# Nanobody design against ribosomal protein uL22

The nanobody covers a surface of large ribosomal subunit protein uL22 where an arginine-rich loop lies beside strands bearing both hydrophobic and basic side chains, with helices nearby. Structures and outcomes alike are computed: each effect comes from comparing modelled complexes, and none has been measured.

Target sequence: MIEGRATARYVRTSAQKAKLVMDLIRGQSVDQALATLAFSRKRIAGDIAKVLRSAVSNAEQKEGASGDVDRMIVASCYADQGPSMKRIRPAPMGRAFRIVKRTAHLTVNVVEQDEESARAQRRRSHGRSSSGTGGKKKTSAKA

Starting nanobody: EVQLVESGGGLVQAGGSLRLSCVASGITVEDSLLAWYRQPPGNERDWVATIQDEKLDYADSVKGRFTVSRDNAKNTLYLQMNSLEPEDTATYYCWDFEYDIWGQGTLVTVSS

The predicted pose of the binder on its target:
Amino acid sequence: MIEGRATARYVRTSAQKAKLVMDLIRGQSVDQALATLAFSRKRIAGDIAKVLRSAVSNAEQKEGASGDVDRMIVASCYADQGPSMKRIRPAPMGRAFRIVKRTAHLTVNVVEQDEESARAQRRRSHGRSSSGTGGKKKTSAKA
Amino acid sequence: EVQLVESGGGLVQAGGSLRLSCVASGITVEDSLLAWYRQPPGNERDWVATIQDEKLDYADSVKGRFTVSRDNAKNTLYLQMNSLEPEDTATYYCWDFEYDIWGQGTLVTVSS
């Protein structure tokens, strides 16, 4: 099983905000996930996309990798809470209030599905057997 | 306005040591969450180490070899790099979390 993992640490976001965007891409193909992130209005989407691209690059460098990005999916992704910084800011009306600035650590794991896994996924997604069809297989030879 | 200025980069042989400096203005390093990042040639910026209060955190790849410290009187953050490897070759950046400010970077080249 070929997989790639990347982590960005001390990202300027809360883990909760990052999780909301990561939930949108979990389980998607890499191409679909990048499209989803590109159209998101959330600032954190750009950071997540960078981590995803790093995870893909790491997977492509593994021994036995086919280099077929079309077979890669976001197998897992999560945001861990990092340290926070608390500040006290004066308000215009003379009252002070506490501001909490948060960090998160963003992890993305991608896997290259093998032929058996991709075939099984097609069967489950449609609830039909495609036995005996001349189904097309995408094979990419990479140098 | 907040500024970070890195210095101390250069060419060093594998196994050698180097100390980077990051002089801050507009913030107080003692009260700040500050980090070192590095960008190897052709790659994305990678986290190296963070200091907040008395808490230090290091990337696994540098743990035991790199040490972060600060001199509050000079308002300066340091990165002591020991046992350097060619893989440590990168432009090193100082980063302030609160204002999201980066320095200009200082190049470290480790030759074999």

Numbering is sequential along each chain rather than following an antibody scheme. Each round mutates the reference, meaning the best design so far, and is judged against it.

## 1. L33M

The predicted effect of L33M on binding is an improvement. In CDR1, leucine rests against target P83, while methionine keeps that contact and also reaches target Y10. The longer, flexible side chain probably bridges the two rings more easily. M33 is carried forward.

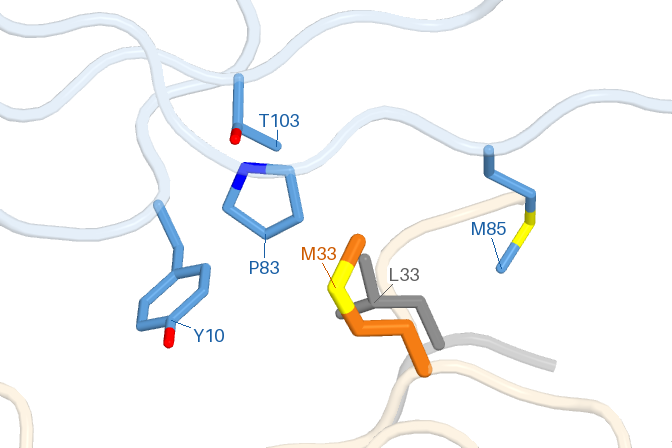
L33M near target Y10, P83, M85 and T103, with the old side chain gray, the new one orange and target residues blue. Throughout, dashed lines are the polar contacts of just the one model drawn; the text counts only contacts that most of the models share.

## 2. D100E

In the model, D100E seems to help binding. The CDR3 aspartate lies against target R12 and forms a salt bridge with it. Glutamate does both and adds a bridge to target R43, plausibly through its extra methylene.

Elsewhere, binder M33 gains target M85, binder F97 gains target Y10, and framework E44 pairs with target K50. A few contacts lapse, including the hydrogen bond from binder Y37 to the target R9 backbone. E100 joins the reference.

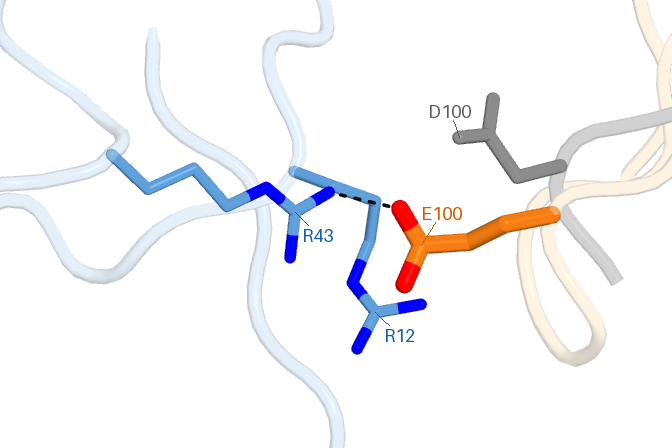
D100E with target R12 and R43.

## 3. F97Y

When F97Y is applied, the grip on the target is expected to strengthen. This CDR3 phenylalanine sits against target Y10 and M85 and makes a backbone hydrogen bond to target R12. Tyrosine preserves these, touches target T103 and hydrogen-bonds to the Y10 backbone. Its hydroxyl likely anchors the ring, outweighing the loss of binder E44's salt bridge. Y97 is kept.

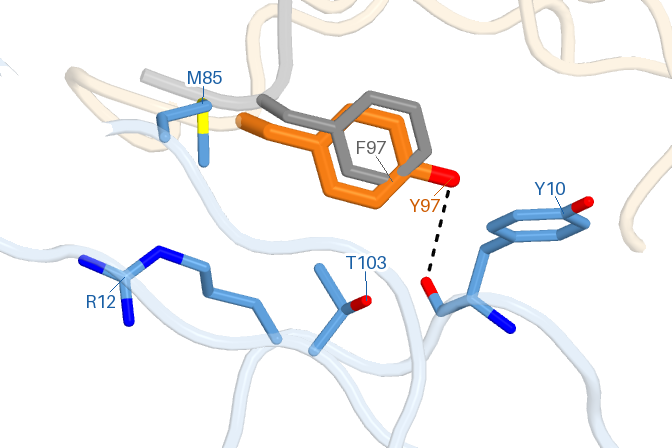
F97Y with target Y10, R12, M85 and T103.

## 4. D57I/Y97I/E100D

The computed effect of D57I/Y97I/E100D on binding is a large reduction, and the nanobody can no longer be placed reliably. In the reference, CDR2 residue D57 forms a salt bridge with target R9 and a hydrogen bond with target Y10, and isoleucine can make neither. The variant also gives up the ring at 97 and shortens the acid at 100. Any of these could be responsible, and the reference stands.

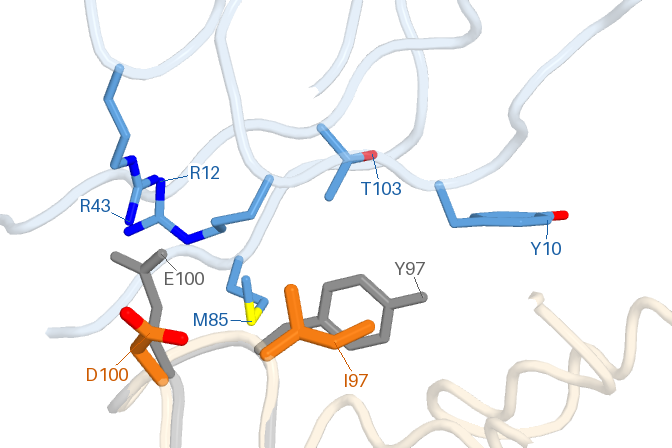
Y97I and E100D laid onto the earlier design's pose, with target Y10, R12, R43, M85 and T103.

## 5. D31W

D31W seems to hurt predicted binding. The CDR1 aspartate makes a backbone hydrogen bond to target R87, whereas tryptophan only grazes that residue. The bulky ring apparently finds no surface to compensate for the lost bond. D31 stays.

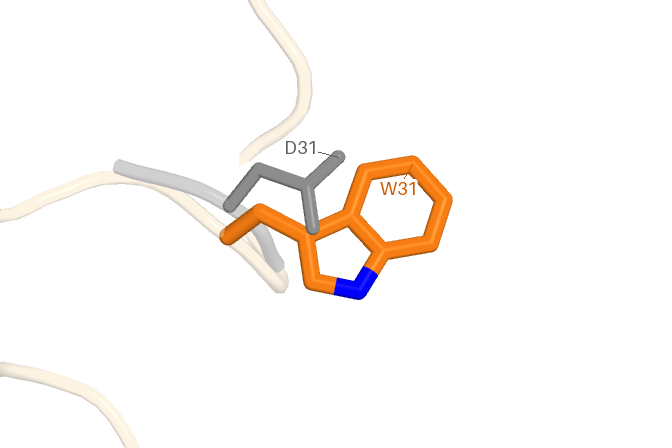
Close-up of D31W, with no target residue near enough to be drawn.

## 6. D31S/E100D

With D31S/E100D applied, the modelled interaction weakens sharply. Serine keeps the backbone bond to target R87, and D100 forms salt bridges with both target R12 and R43, so the mutated positions do not explain the drop.

Nearby, binder Y97 loses its packing and hydrogen bond with target Y10, and framework R45 loses its backbone bond to target K50, although a few other contacts appear. The shorter acid may seat CDR3 differently, consistent with round 2, but D31S could also contribute. Neither is kept.

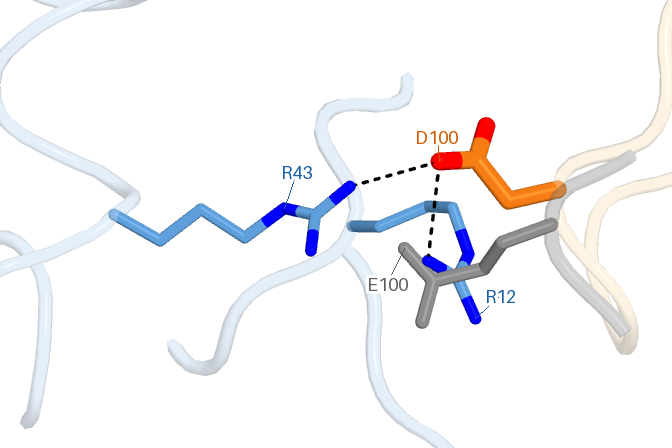
E100D with target R12 and R43.

## 7. T50R

The predicted effect of T50R on binding is a steep reduction. This CDR2 threonine lies against target Y10. Arginine does too and adds a hydrogen bond to it, while binder E98 loses contact with target K101. Those changes hardly account for so large a drop. A long cation may be poorly tolerated near target R9. T50 remains.

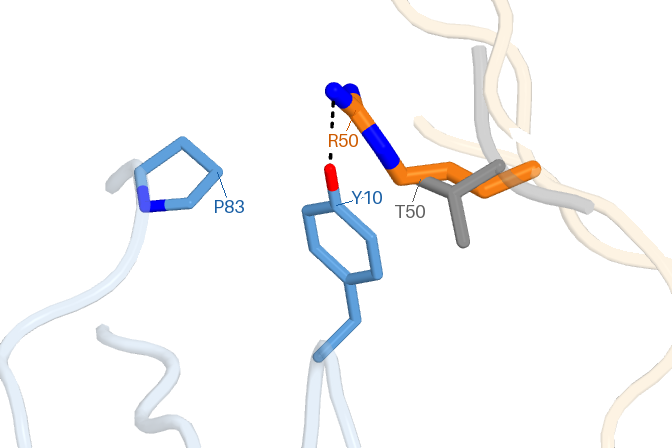
T50R with target Y10 and P83.

## 8. D57W/Y99F

In the model, D57W/Y99F seems to hurt binding badly, leaving no dependable placement. Tryptophan replaces the acid that engages target R9 and Y10 with a large neutral ring. CDR3 residue Y99 only brushes target R89 in the reference, so D57W is the likelier cause, though it is not tested alone. Both are dropped.

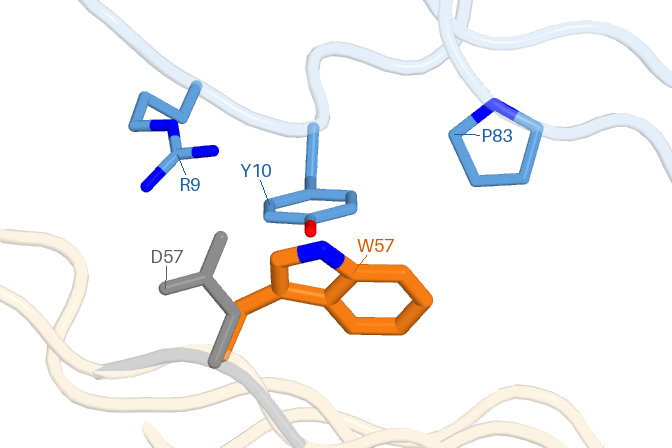
D57W laid onto the earlier design's pose, with target R9, Y10 and P83.

## 9. S32I

When S32I is applied, the hold on the target is expected to weaken. The CDR1 serine has no consistent target contact, and isoleucine makes only a glancing one with target R87. The contacts do not explain the loss. The reference is unchanged.

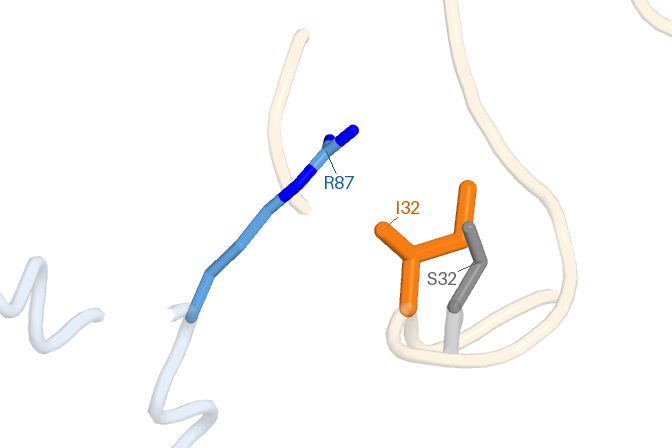
S32I with target R87.

## 10. S32P/E98F

The computed effect of S32P/E98F on binding is an improvement. In CDR3, E98 forms salt bridges with target R87 and R89 and lies against R87 and K101. Phenylalanine gives up the bridges but contacts target M85, R87, I99 and K101. A ring plausibly suits this patch because the long stems of arginine and lysine extend its hydrophobic surface.

Binder P32 only skims target R87, though it may stiffen CDR1. The two contributions cannot be separated, and both mutations are carried forward.

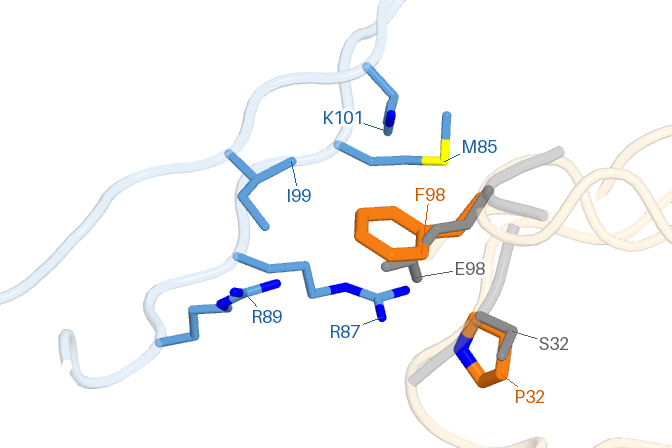
E98F and S32P with target M85, R87, R89, I99 and K101.

## 11. M33L/D57N

M33L/D57N seems very damaging to predicted binding, and the model finds no trustworthy arrangement. Binder M33 by now spans target Y10, P83, M85 and T103. Asparagine at 57 is about the size of aspartate but lacks the charge to pair with target R9. Since leucine at 33 allowed a defined complex in the starting design, the lost charge is the stronger suspect. Neither mutation is retained.

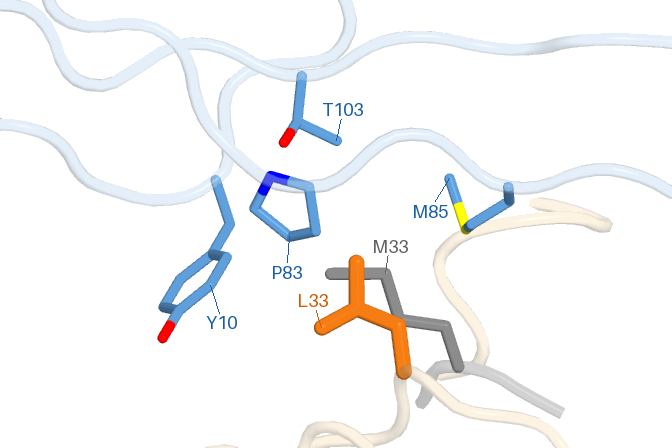
M33L with target Y10, P83, M85 and T103.

## 12. F98L

With F98L applied, the modelled interaction weakens. Leucine still touches target R87 and K101 but loses M85 and I99. Hydrophobicity alone appears insufficient, and the breadth of the ring probably matters. F98 stays.

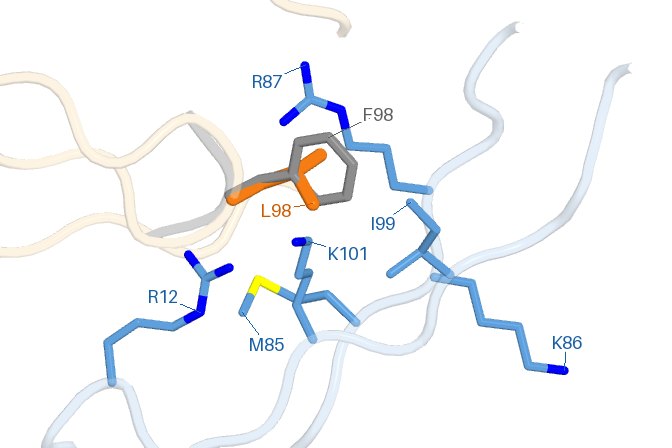
F98L with target R12, M85, K86, R87, I99 and K101.

## 13. F98D/E100D

The predicted effect of F98D/E100D on binding is a large reduction. D98 trades the ring's packing for a salt bridge with target R87, while D100 keeps its bridge to target R12. The nanobody shifts: binder Q52 and R45 lose their hydrogen bonds to target S84 and K50, and binder Y97 stops packing against target Y10. Both substitutions may contribute, and the reference stands.

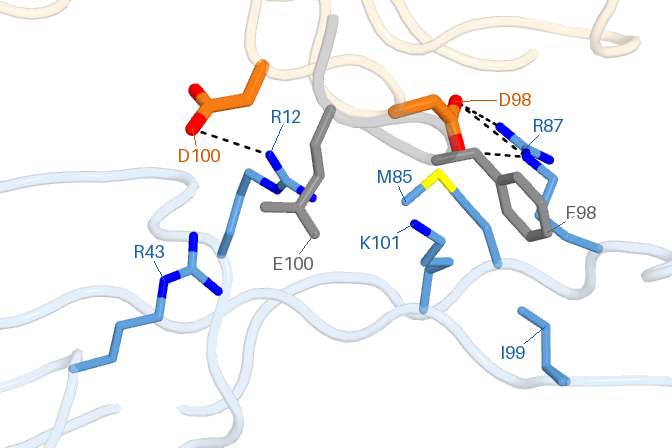
F98D and E100D with target R12, R43, M85, R87, I99 and K101.

## 14. Y97V

Y97V seems to hurt computed binding severely. Valine keeps the backbone bond to target R12 and still touches R12 and M85, but it loses T103 and both interactions with target Y10. Binder M33 and R45 also lose contacts. A regained salt bridge from binder E100 to target R43 and a hydrogen bond from binder Y37 do not compensate. Valine is probably too small to fill this site, so Y97 remains.

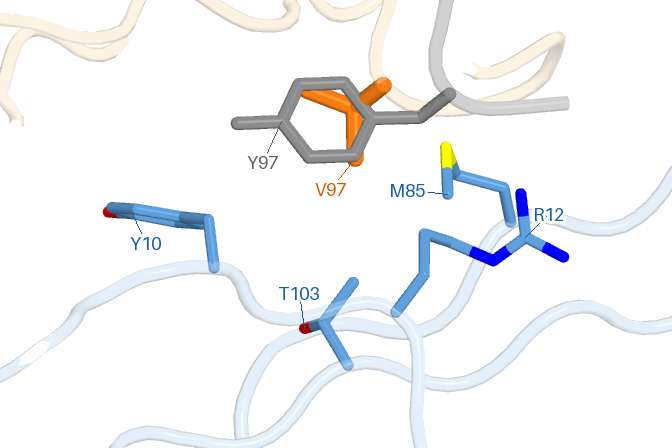
Y97V with target Y10, R12, M85 and T103.

## 15. Q52F/Y58E/F98Y

When Q52F/Y58E/F98Y is applied, the grip on the target is expected to strengthen. In CDR2, F52 exchanges glutamine's hydrogen bond to the target S84 backbone for packing along P83, S84 and M85, a largely nonpolar stretch that plausibly suits a ring. E58 keeps the backbone bond to target R9 and adds negative charge near it.

Binder Y98 preserves the phenylalanine's packing and gains a backbone bond to target R12, while binder E100 again pairs with target R43. No mutation can be credited individually, and all three are kept.

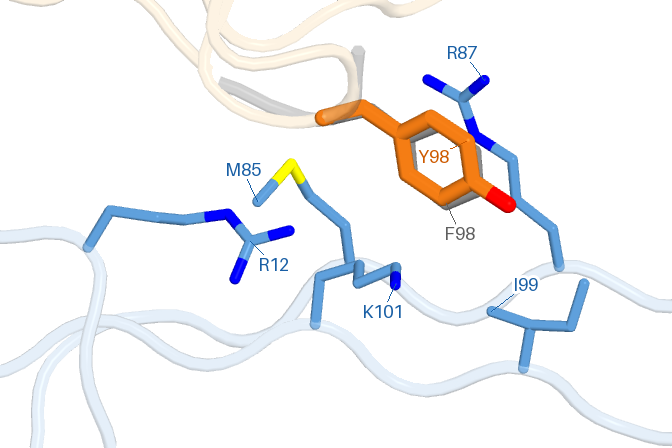
F98Y with target R12, M85, R87, I99 and K101.

## The resulting design

The best design overall is that of round 15, carrying S32P/L33M/Q52F/Y58E/F97Y/F98Y/D100E. Its interface is modelled with confidence, and its predicted binding is far better than the starting nanobody's.

Final nanobody: EVQLVESGGGLVQAGGSLRLSCVASGITVEDPMLAWYRQPPGNERDWVATIFDEKLDEADSVKGRFTVSRDNAKNTLYLQMNSLEPEDTATYYCWDYYYEIWGQGTLVTVSS

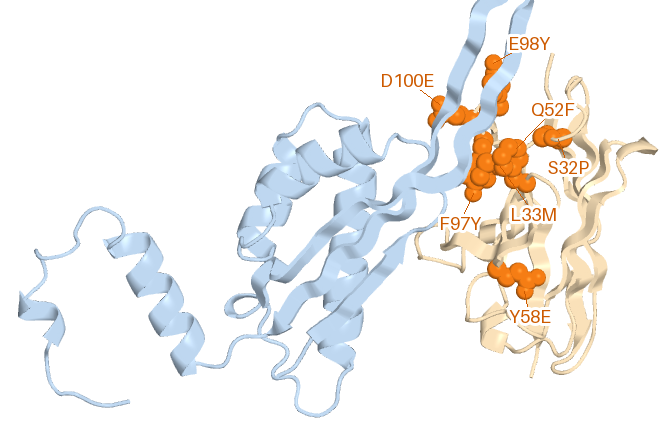
The whole final complex, with the target pale blue, the binder pale orange and side chains that differ from the start as orange spheres.

## What the target wants from a binder

The predictions favor broad packing across target Y10, P83 and M85, flanked by acids that meet the loop arginines. Single mutations support methionine at binder position 33, tyrosine at 97, an aromatic ring at 98 and glutamate at 100, facing target R12 and R43. Aspartate at 57 appears important for target R9 and Y10: every variant replacing it loses a reliable placement, although each also carries other changes. P32, F52 and E58 are supported only in combination.

The predictions argue against aliphatic replacements for the rings at binder positions 97 and 98, arginine at 50, tryptophan at 31 and isoleucine at 32. Although the surface is basic, an acid is not favored everywhere: beside target M85, R87, I99 and K101, the best modelled designs place a ring.